Researcher: The surface this nanobody covers is mostly beta strands, with a few loop residues, on a phage-related protein from Serratia.

The target sequence is: MILNINKAVNTLLSNFSISTTPLAQGQGLNERLFCEGTTSEQSYANMNLRPQGNYSIDFVLVNGTEKDKNSFMIRFSEIIEYFQVEVPHVFRNDFIIVDWIISNQDTHQDKTTGTCTGVFTLNISVIAK

The starting binder is: EVQLVESGGGLVKPGGSLRLSCAASGFTLGWYAMAWFRQAPGKEREFVSKISIFGRTKYADSVKGRFTISRDNAKNSLYLQMNSLRAEDTAVYYCARLDMGPDIPPAIWGQGTLVTVSS

Co-folded model of the target and the binder:
């Protein structure tokens, strides 16, 4: 189950322009969306027939090249809308989706560097197909 | 200017405890994933622990159950509580900021603080 969760997460992330270039001194960060961590638990209902996997998947958007927080907020909203549309399509390939929600949305701009950071969590409960 | 300054290293007997601190300046610590690494003489630097922006923690297998990473956003500081110390824990400990996610090596490091575990 966890390997198929990682596959689904990687599929969700594959559609973004992702920079892996480390921040050099004096340079702003390029945009990057990545998974920071996943917490999982299993629930067994009615005689252990088909366990439910409950996942909290934490995502981070970093954008150091866009110093305007309003422009970052628009981009962050676009990414949230993408997840709202694509999560069920991506996860249904390997799972029966019981429930899901995007939560814990927040943003920050570092006053020293101008770097904008946005965070959100995908909470999703699934049964393996 | 972005800086990380470690403190709290020293000499401790096996089985003892020590608390390391890392003071951050030039950025808001709670909006970055943060990590501790260590380097024993003649060895490569190795991962010890990390704490995510969301507060999720991970530990190297060699320190699980003995070390606890934490942070205090009001003091802009990262901590490593080290309990049940062993001789193999002797190393220089480094605080690091994780800017670009888990697959990217840290670019921002502290100077290190020496921990010696000896009888």

Modeller: All structures and binding outcomes here are computed predictions, not measurements. Numbering runs sequentially along each chain, without an antibody scheme. Each step is compared with the baseline, the best design so far.

Researcher: After F27N and W31N, both in CDR1, how well does the binder bind?

Modeller: Far less well, by prediction. Binder F27 only grazes target D110, while W31 lies against target D106, T107, H108, T117 and V119. The variant has no reliable pose. Losing the broad tryptophan ring is a plausible cause, but this step cannot separate the swaps.

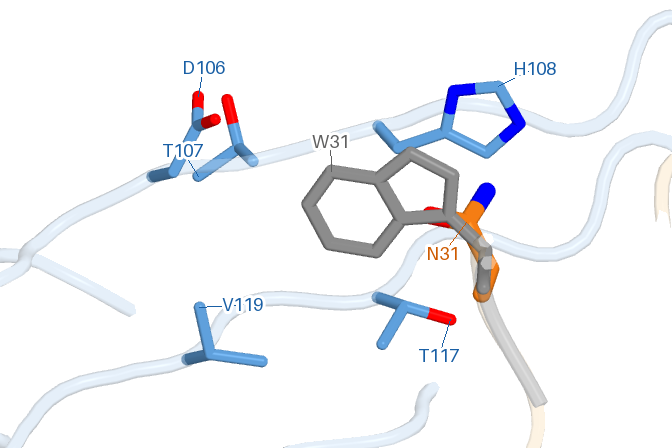
W31N is overlaid on the earlier pose, with the old side chain gray, the new one orange, and target D106, T107, H108, T117 and V119 blue. Here and below, any dashes link polar atoms that lie close in one sampled model; only those that persist from model to model count as bonds in the text.

Researcher: Does W31F, with R56K in CDR2, gain or lose affinity?

Modeller: It loses a great deal of predicted affinity and cannot be placed confidently. Binder R56 normally hydrogen-bonds to target T39 and forms a salt bridge with D58. Lysine keeps the charge and phenylalanine stays aromatic, but either could lose important contacts.

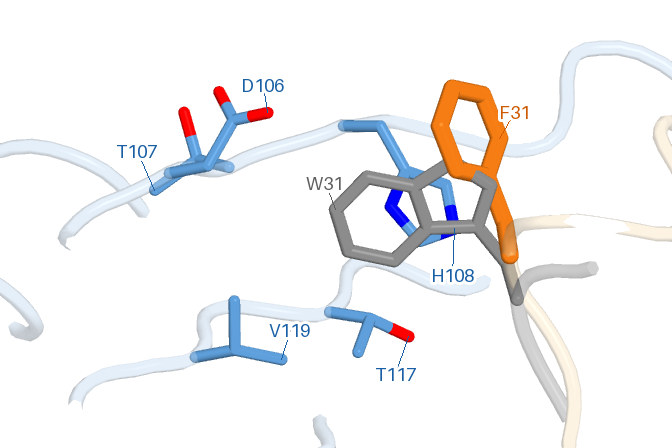
W31F is shown beside target D106, H108 and V119.

Researcher: Does W31Y alone improve affinity?

Modeller: No, predicted affinity drops, and the pose is uncertain. Tyrosine's single ring probably covers the patch around target H108 less fully than tryptophan's fused rings.

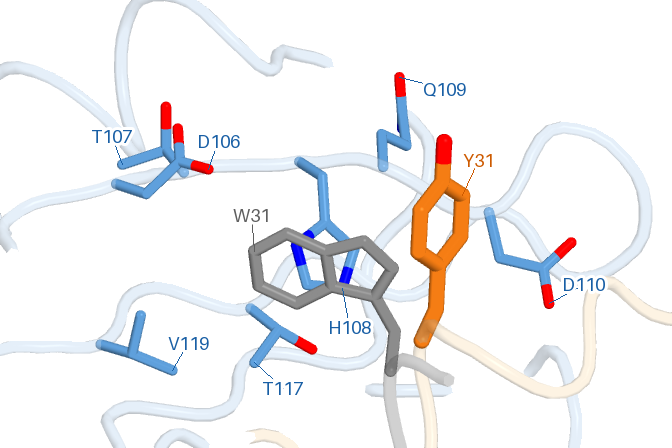
W31Y is shown with target H108, D110 and V119.

Researcher: Would W31T outcompete the baseline?

Modeller: No, it is expected to lose by a wide margin, with no dependable pose. Threonine seems too short to span the two target strands that tryptophan touches.

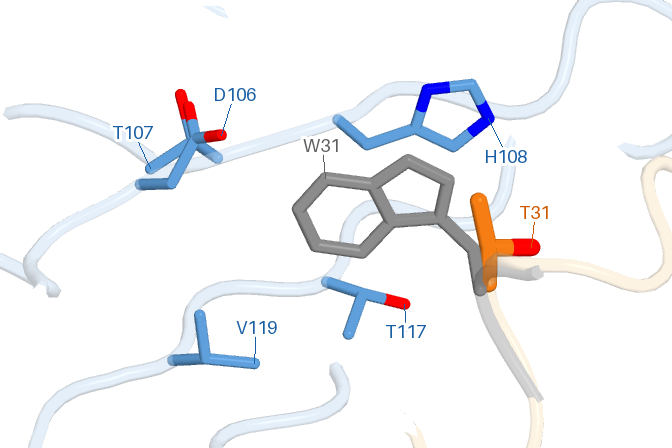
W31T is overlaid on the earlier pose near target H108, T117 and V119.

Researcher: I only have budget for better binders. Does W31S qualify?

Modeller: It doesn't; computed binding goes down and the placement is unclear. Small, polar serine presumably cannot replace the ring's packing surface. The starting design remains the baseline.

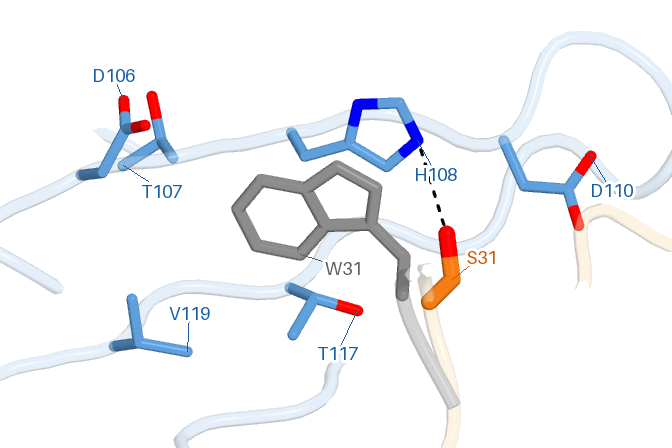
W31S appears with target D106, H108 and T117.

Researcher: Does I104G, in CDR3, do anything to binding?

Modeller: Not really; it is predicted to be neutral and is not kept. Isoleucine rests against target R32, whereas glycine makes no lasting contact. Binder S52 gains a hydrogen bond to target E36 and binder P102 gains packing there, which may compensate.

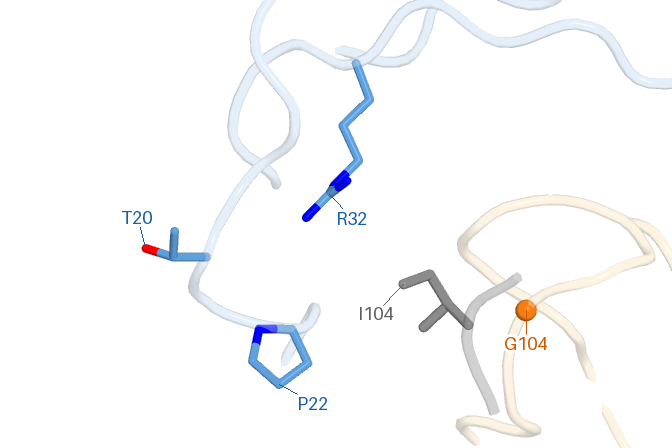
I104G is shown with target T20, P22 and R32.

Researcher: How does it bind after S52Y in CDR2 and G101L in CDR3?

Modeller: Better, by prediction, and both swaps enter the baseline. Tyrosine lies against target E36, as serine does. Glycine only brushes target F34, while leucine reaches V62, a suitable nonpolar partner.

The pose also shifts. Binder R56 gains a hydrogen bond to the target G37 backbone, and P102 meets target R32. Binder I53 loses packing with target E36, F54 with target F59, and M100 loses its backbone hydrogen bond to target R32. Neither swap can take the credit alone.

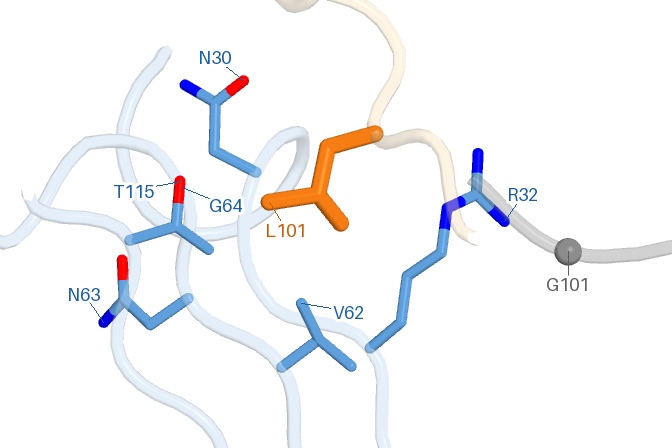
G101L is shown near target N30, R32 and V62, with the old binder overlaid on the new pose.

Researcher: Does W31G gain or lose affinity against this baseline?

Modeller: It loses heavily in the prediction, leaving no trustworthy pose. Glycine has no side chain, so the patch around target H108 probably goes uncovered.

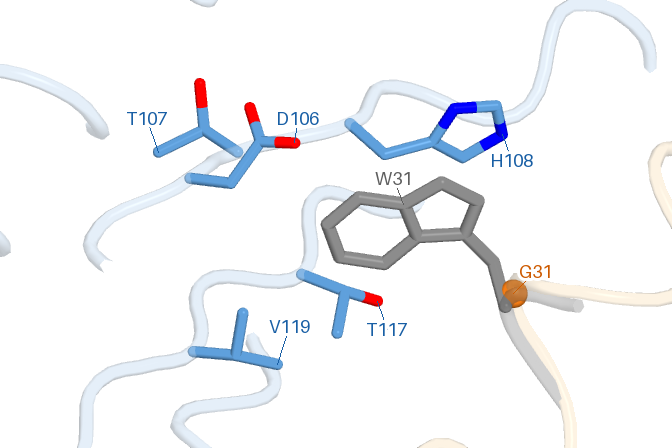
W31G is overlaid on the earlier pose beside target T107, H108 and V119.

Researcher: Does W31L improve affinity?

Modeller: No, modelled affinity falls sharply, again without a clear pose. Leucine is hydrophobic but smaller and branched, which suggests that this patch needs tryptophan's broad, flat shape.

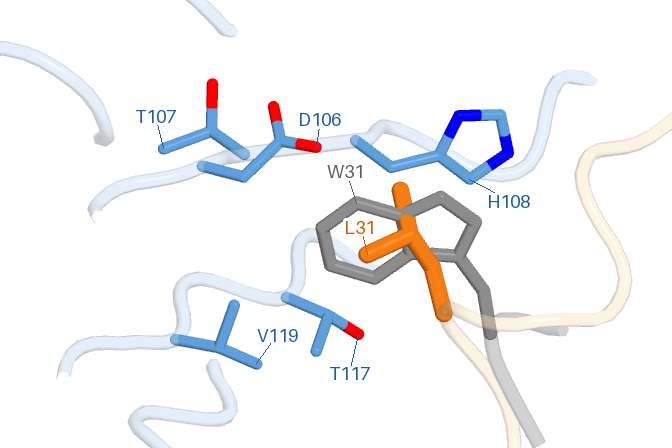
W31L appears beside target D106, H108 and V119.

Researcher: Would P102L, in CDR3, outcompete the baseline?

Modeller: Yes, it is expected to, and it is carried forward. Proline sits against target R32, while leucine only skims T20, so its own contacts hardly explain the gain. However, binder M100 regains its backbone hydrogen bond to target R32 and settles against F34. Removing proline's backbone constraint may let the loop fit better.

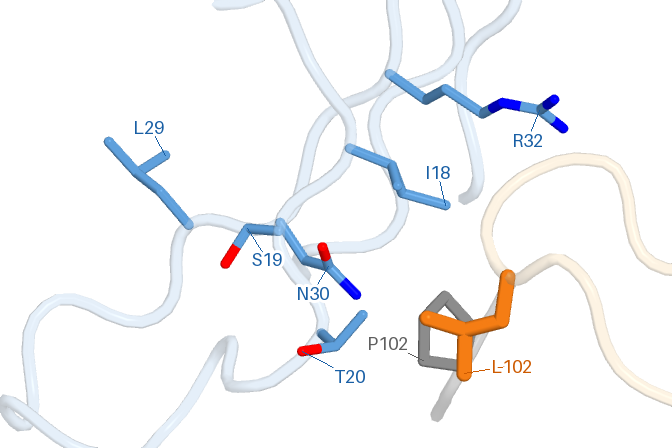
P102L is shown with target T20, L29 and R32.

Researcher: Does the neighbouring swap L101K earn a place in my budget?

Modeller: It doesn't; predicted binding goes down. Leucine contacts target N30, E31 and V62, while lysine lies against R32 and F34 instead. Leaving the nonpolar valine and bringing a positive charge near arginine could both be costly.

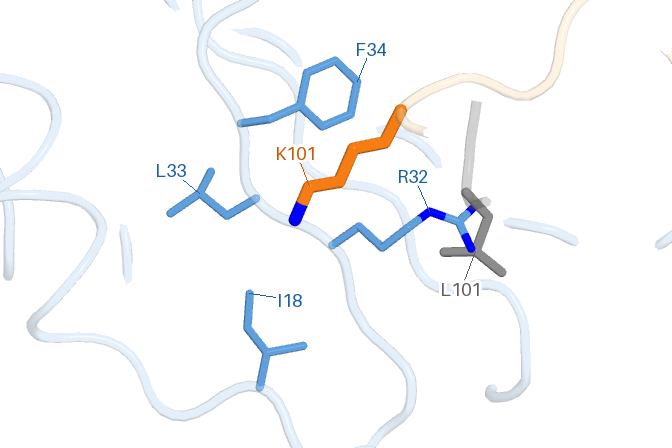
L101K is shown near target R32 and F34, with the old binder overlaid on the new pose.

Researcher: Does Y52G affect binding at all?

Modeller: Yes, it strengthens predicted binding and joins the baseline. Glycine gives up most of tyrosine's contact with target E36, but binder R56 gains packing and a backbone hydrogen bond there, and binder F54 regains target F59. Removing bulk seems to let the rest of CDR2 approach the strand.

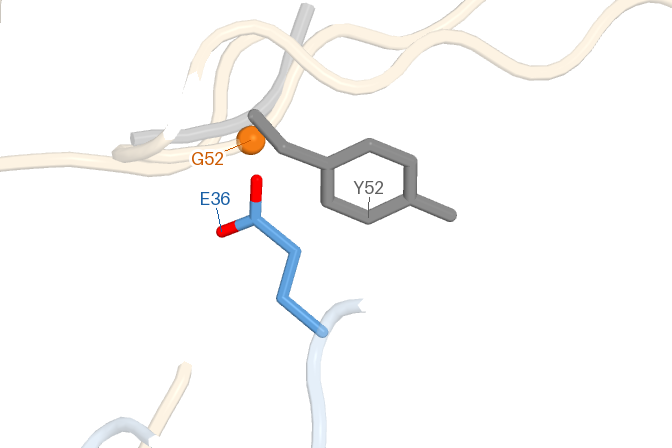
Y52G is shown beside target E36.

Researcher: And how well does it bind after G52R?

Modeller: Less well, by prediction, so glycine stays. Arginine lies against target E36 and hydrogen-bonds to its backbone, but binder R56 loses its own packing and backbone bond there. As with tyrosine, a large side chain apparently competes with R56, even when its charge complements the glutamate.

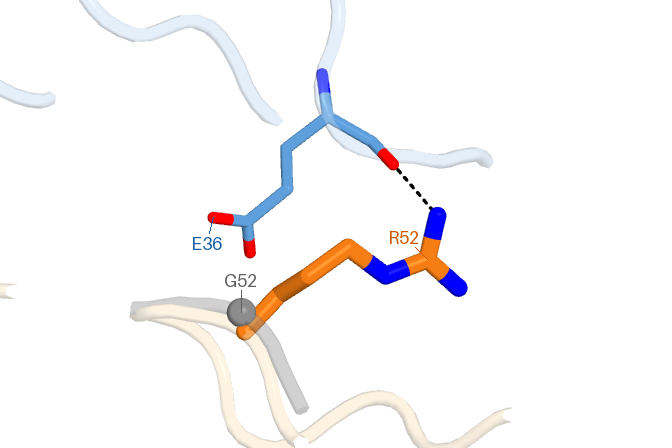
G52R is shown beside target E36.

Researcher: Does Y32T, in CDR1, gain or lose affinity?

Modeller: Neither; computed affinity is conserved, and the baseline stands. Tyrosine hydrogen-bonds to target D110, while threonine has no stable partner. Binder L101 picks up contact with target R32, so the lost bond may be minor or offset.

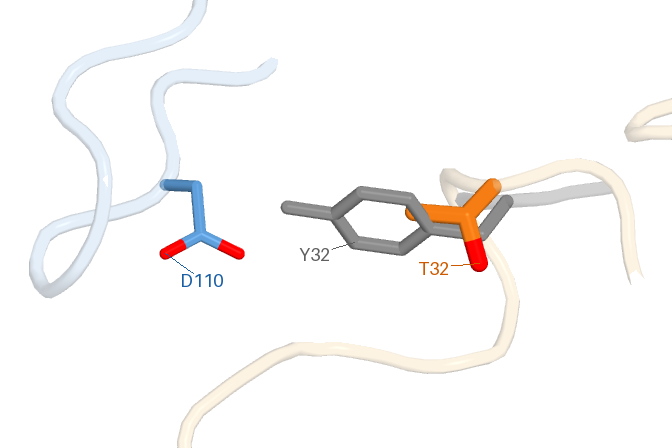
Y32T appears with target D110.

Researcher: Does I53K, in CDR2, improve affinity?

Modeller: No, predicted affinity drops steeply, and no pose is convincing. Isoleucine rests on target V60 and makes a backbone hydrogen bond to E36. Lysine would probably bury a charge at that nonpolar contact.

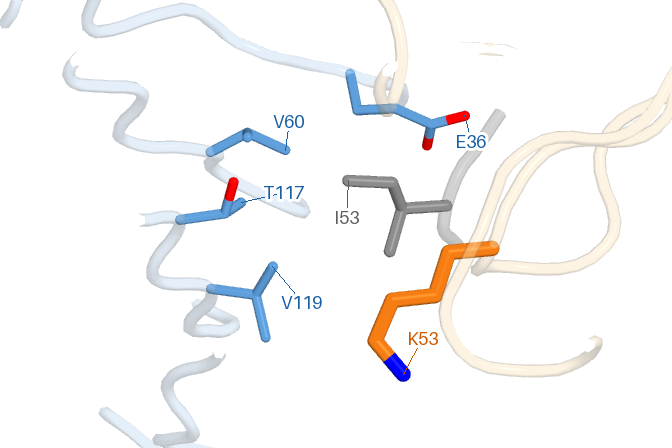
I53K is shown with target E36, V60, T117 and V119.

Researcher: Would Y32G outcompete the baseline?

Modeller: Plausibly not; they are predicted to be evenly matched, so tyrosine stays. Its hydrogen bond to target D110 disappears, as does binder I53's packing with target V60. Binder R97 forms a salt bridge with D110, perhaps standing in for tyrosine.

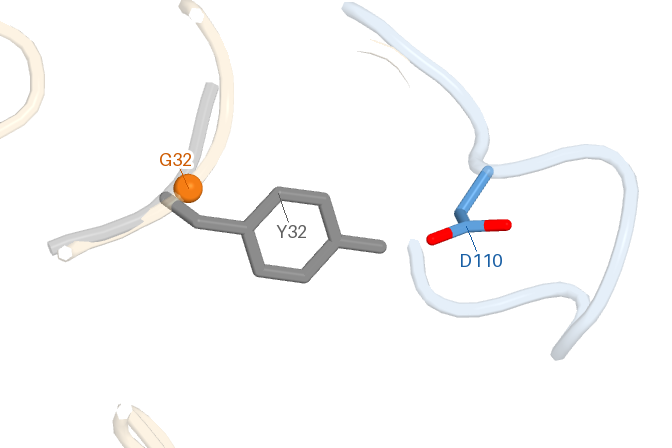
Y32G appears with target D110.

Researcher: Does R56K alone qualify for the budget?

Modeller: It doesn't; modelled binding goes down. Lysine keeps the backbone bond to target E36 and packing with E36 and G37. It loses packing with target T38, hydrogen bonds to T39 and the G37 and T38 backbones, and the D58 salt bridge. Binder G26 also loses its bond to target T112, and M100 its contact with target F34. A single amine apparently cannot serve as many partners as arginine's forked guanidinium group.

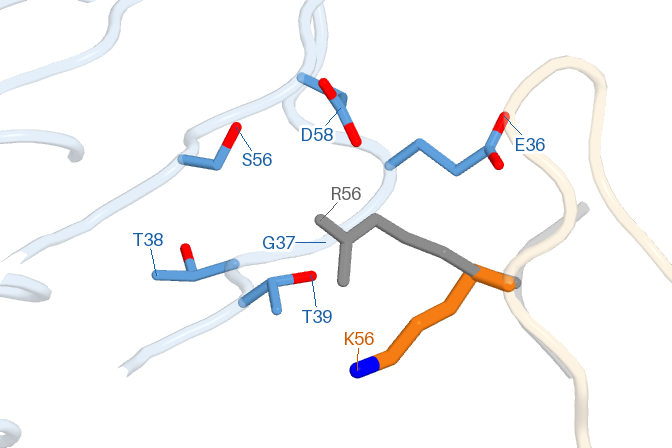
R56K is shown with target E36, G37, T38, T39 and D58.

Researcher: Which design is best overall?

Modeller: The one carrying S52G, G101L and P102L. It is predicted to bind far better than the start, with a confidently modelled interface.

Its sequence is: EVQLVESGGGLVKPGGSLRLSCAASGFTLGWYAMAWFRQAPGKEREFVSKIGIFGRTKYADSVKGRFTISRDNAKNSLYLQMNSLRAEDTAVYYCARLDMLLDIPPAIWGQGTLVTVSS

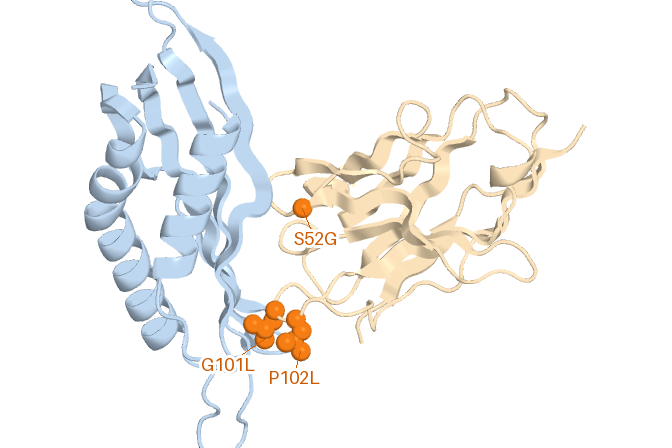
The whole final complex shows the target in pale blue and the binder in pale orange, with side chains that differ from the start as orange spheres.

Researcher: What does this target want from a binder?

Modeller: The predictions favor tryptophan at binder position 31, spread over the patch around target H108 and V119. In CDR2 they favor nonpolar I53 against target V60, and R56 bonding to target E36 through T39 and to D58, with glycine at 52 apparently leaving it room. Binder F54 covers target D58 to V60 and V119, though no swap tests it.

In CDR3, the favored arrangement has hydrophobic M100 and L101 around target V62, with leucine preferred to proline at 102. Binder positions 32 and 104 look tolerant of the swaps tried. The predictions argue against shrinking W31, putting bulk at 52, or placing lysine at 53, 56 or 101.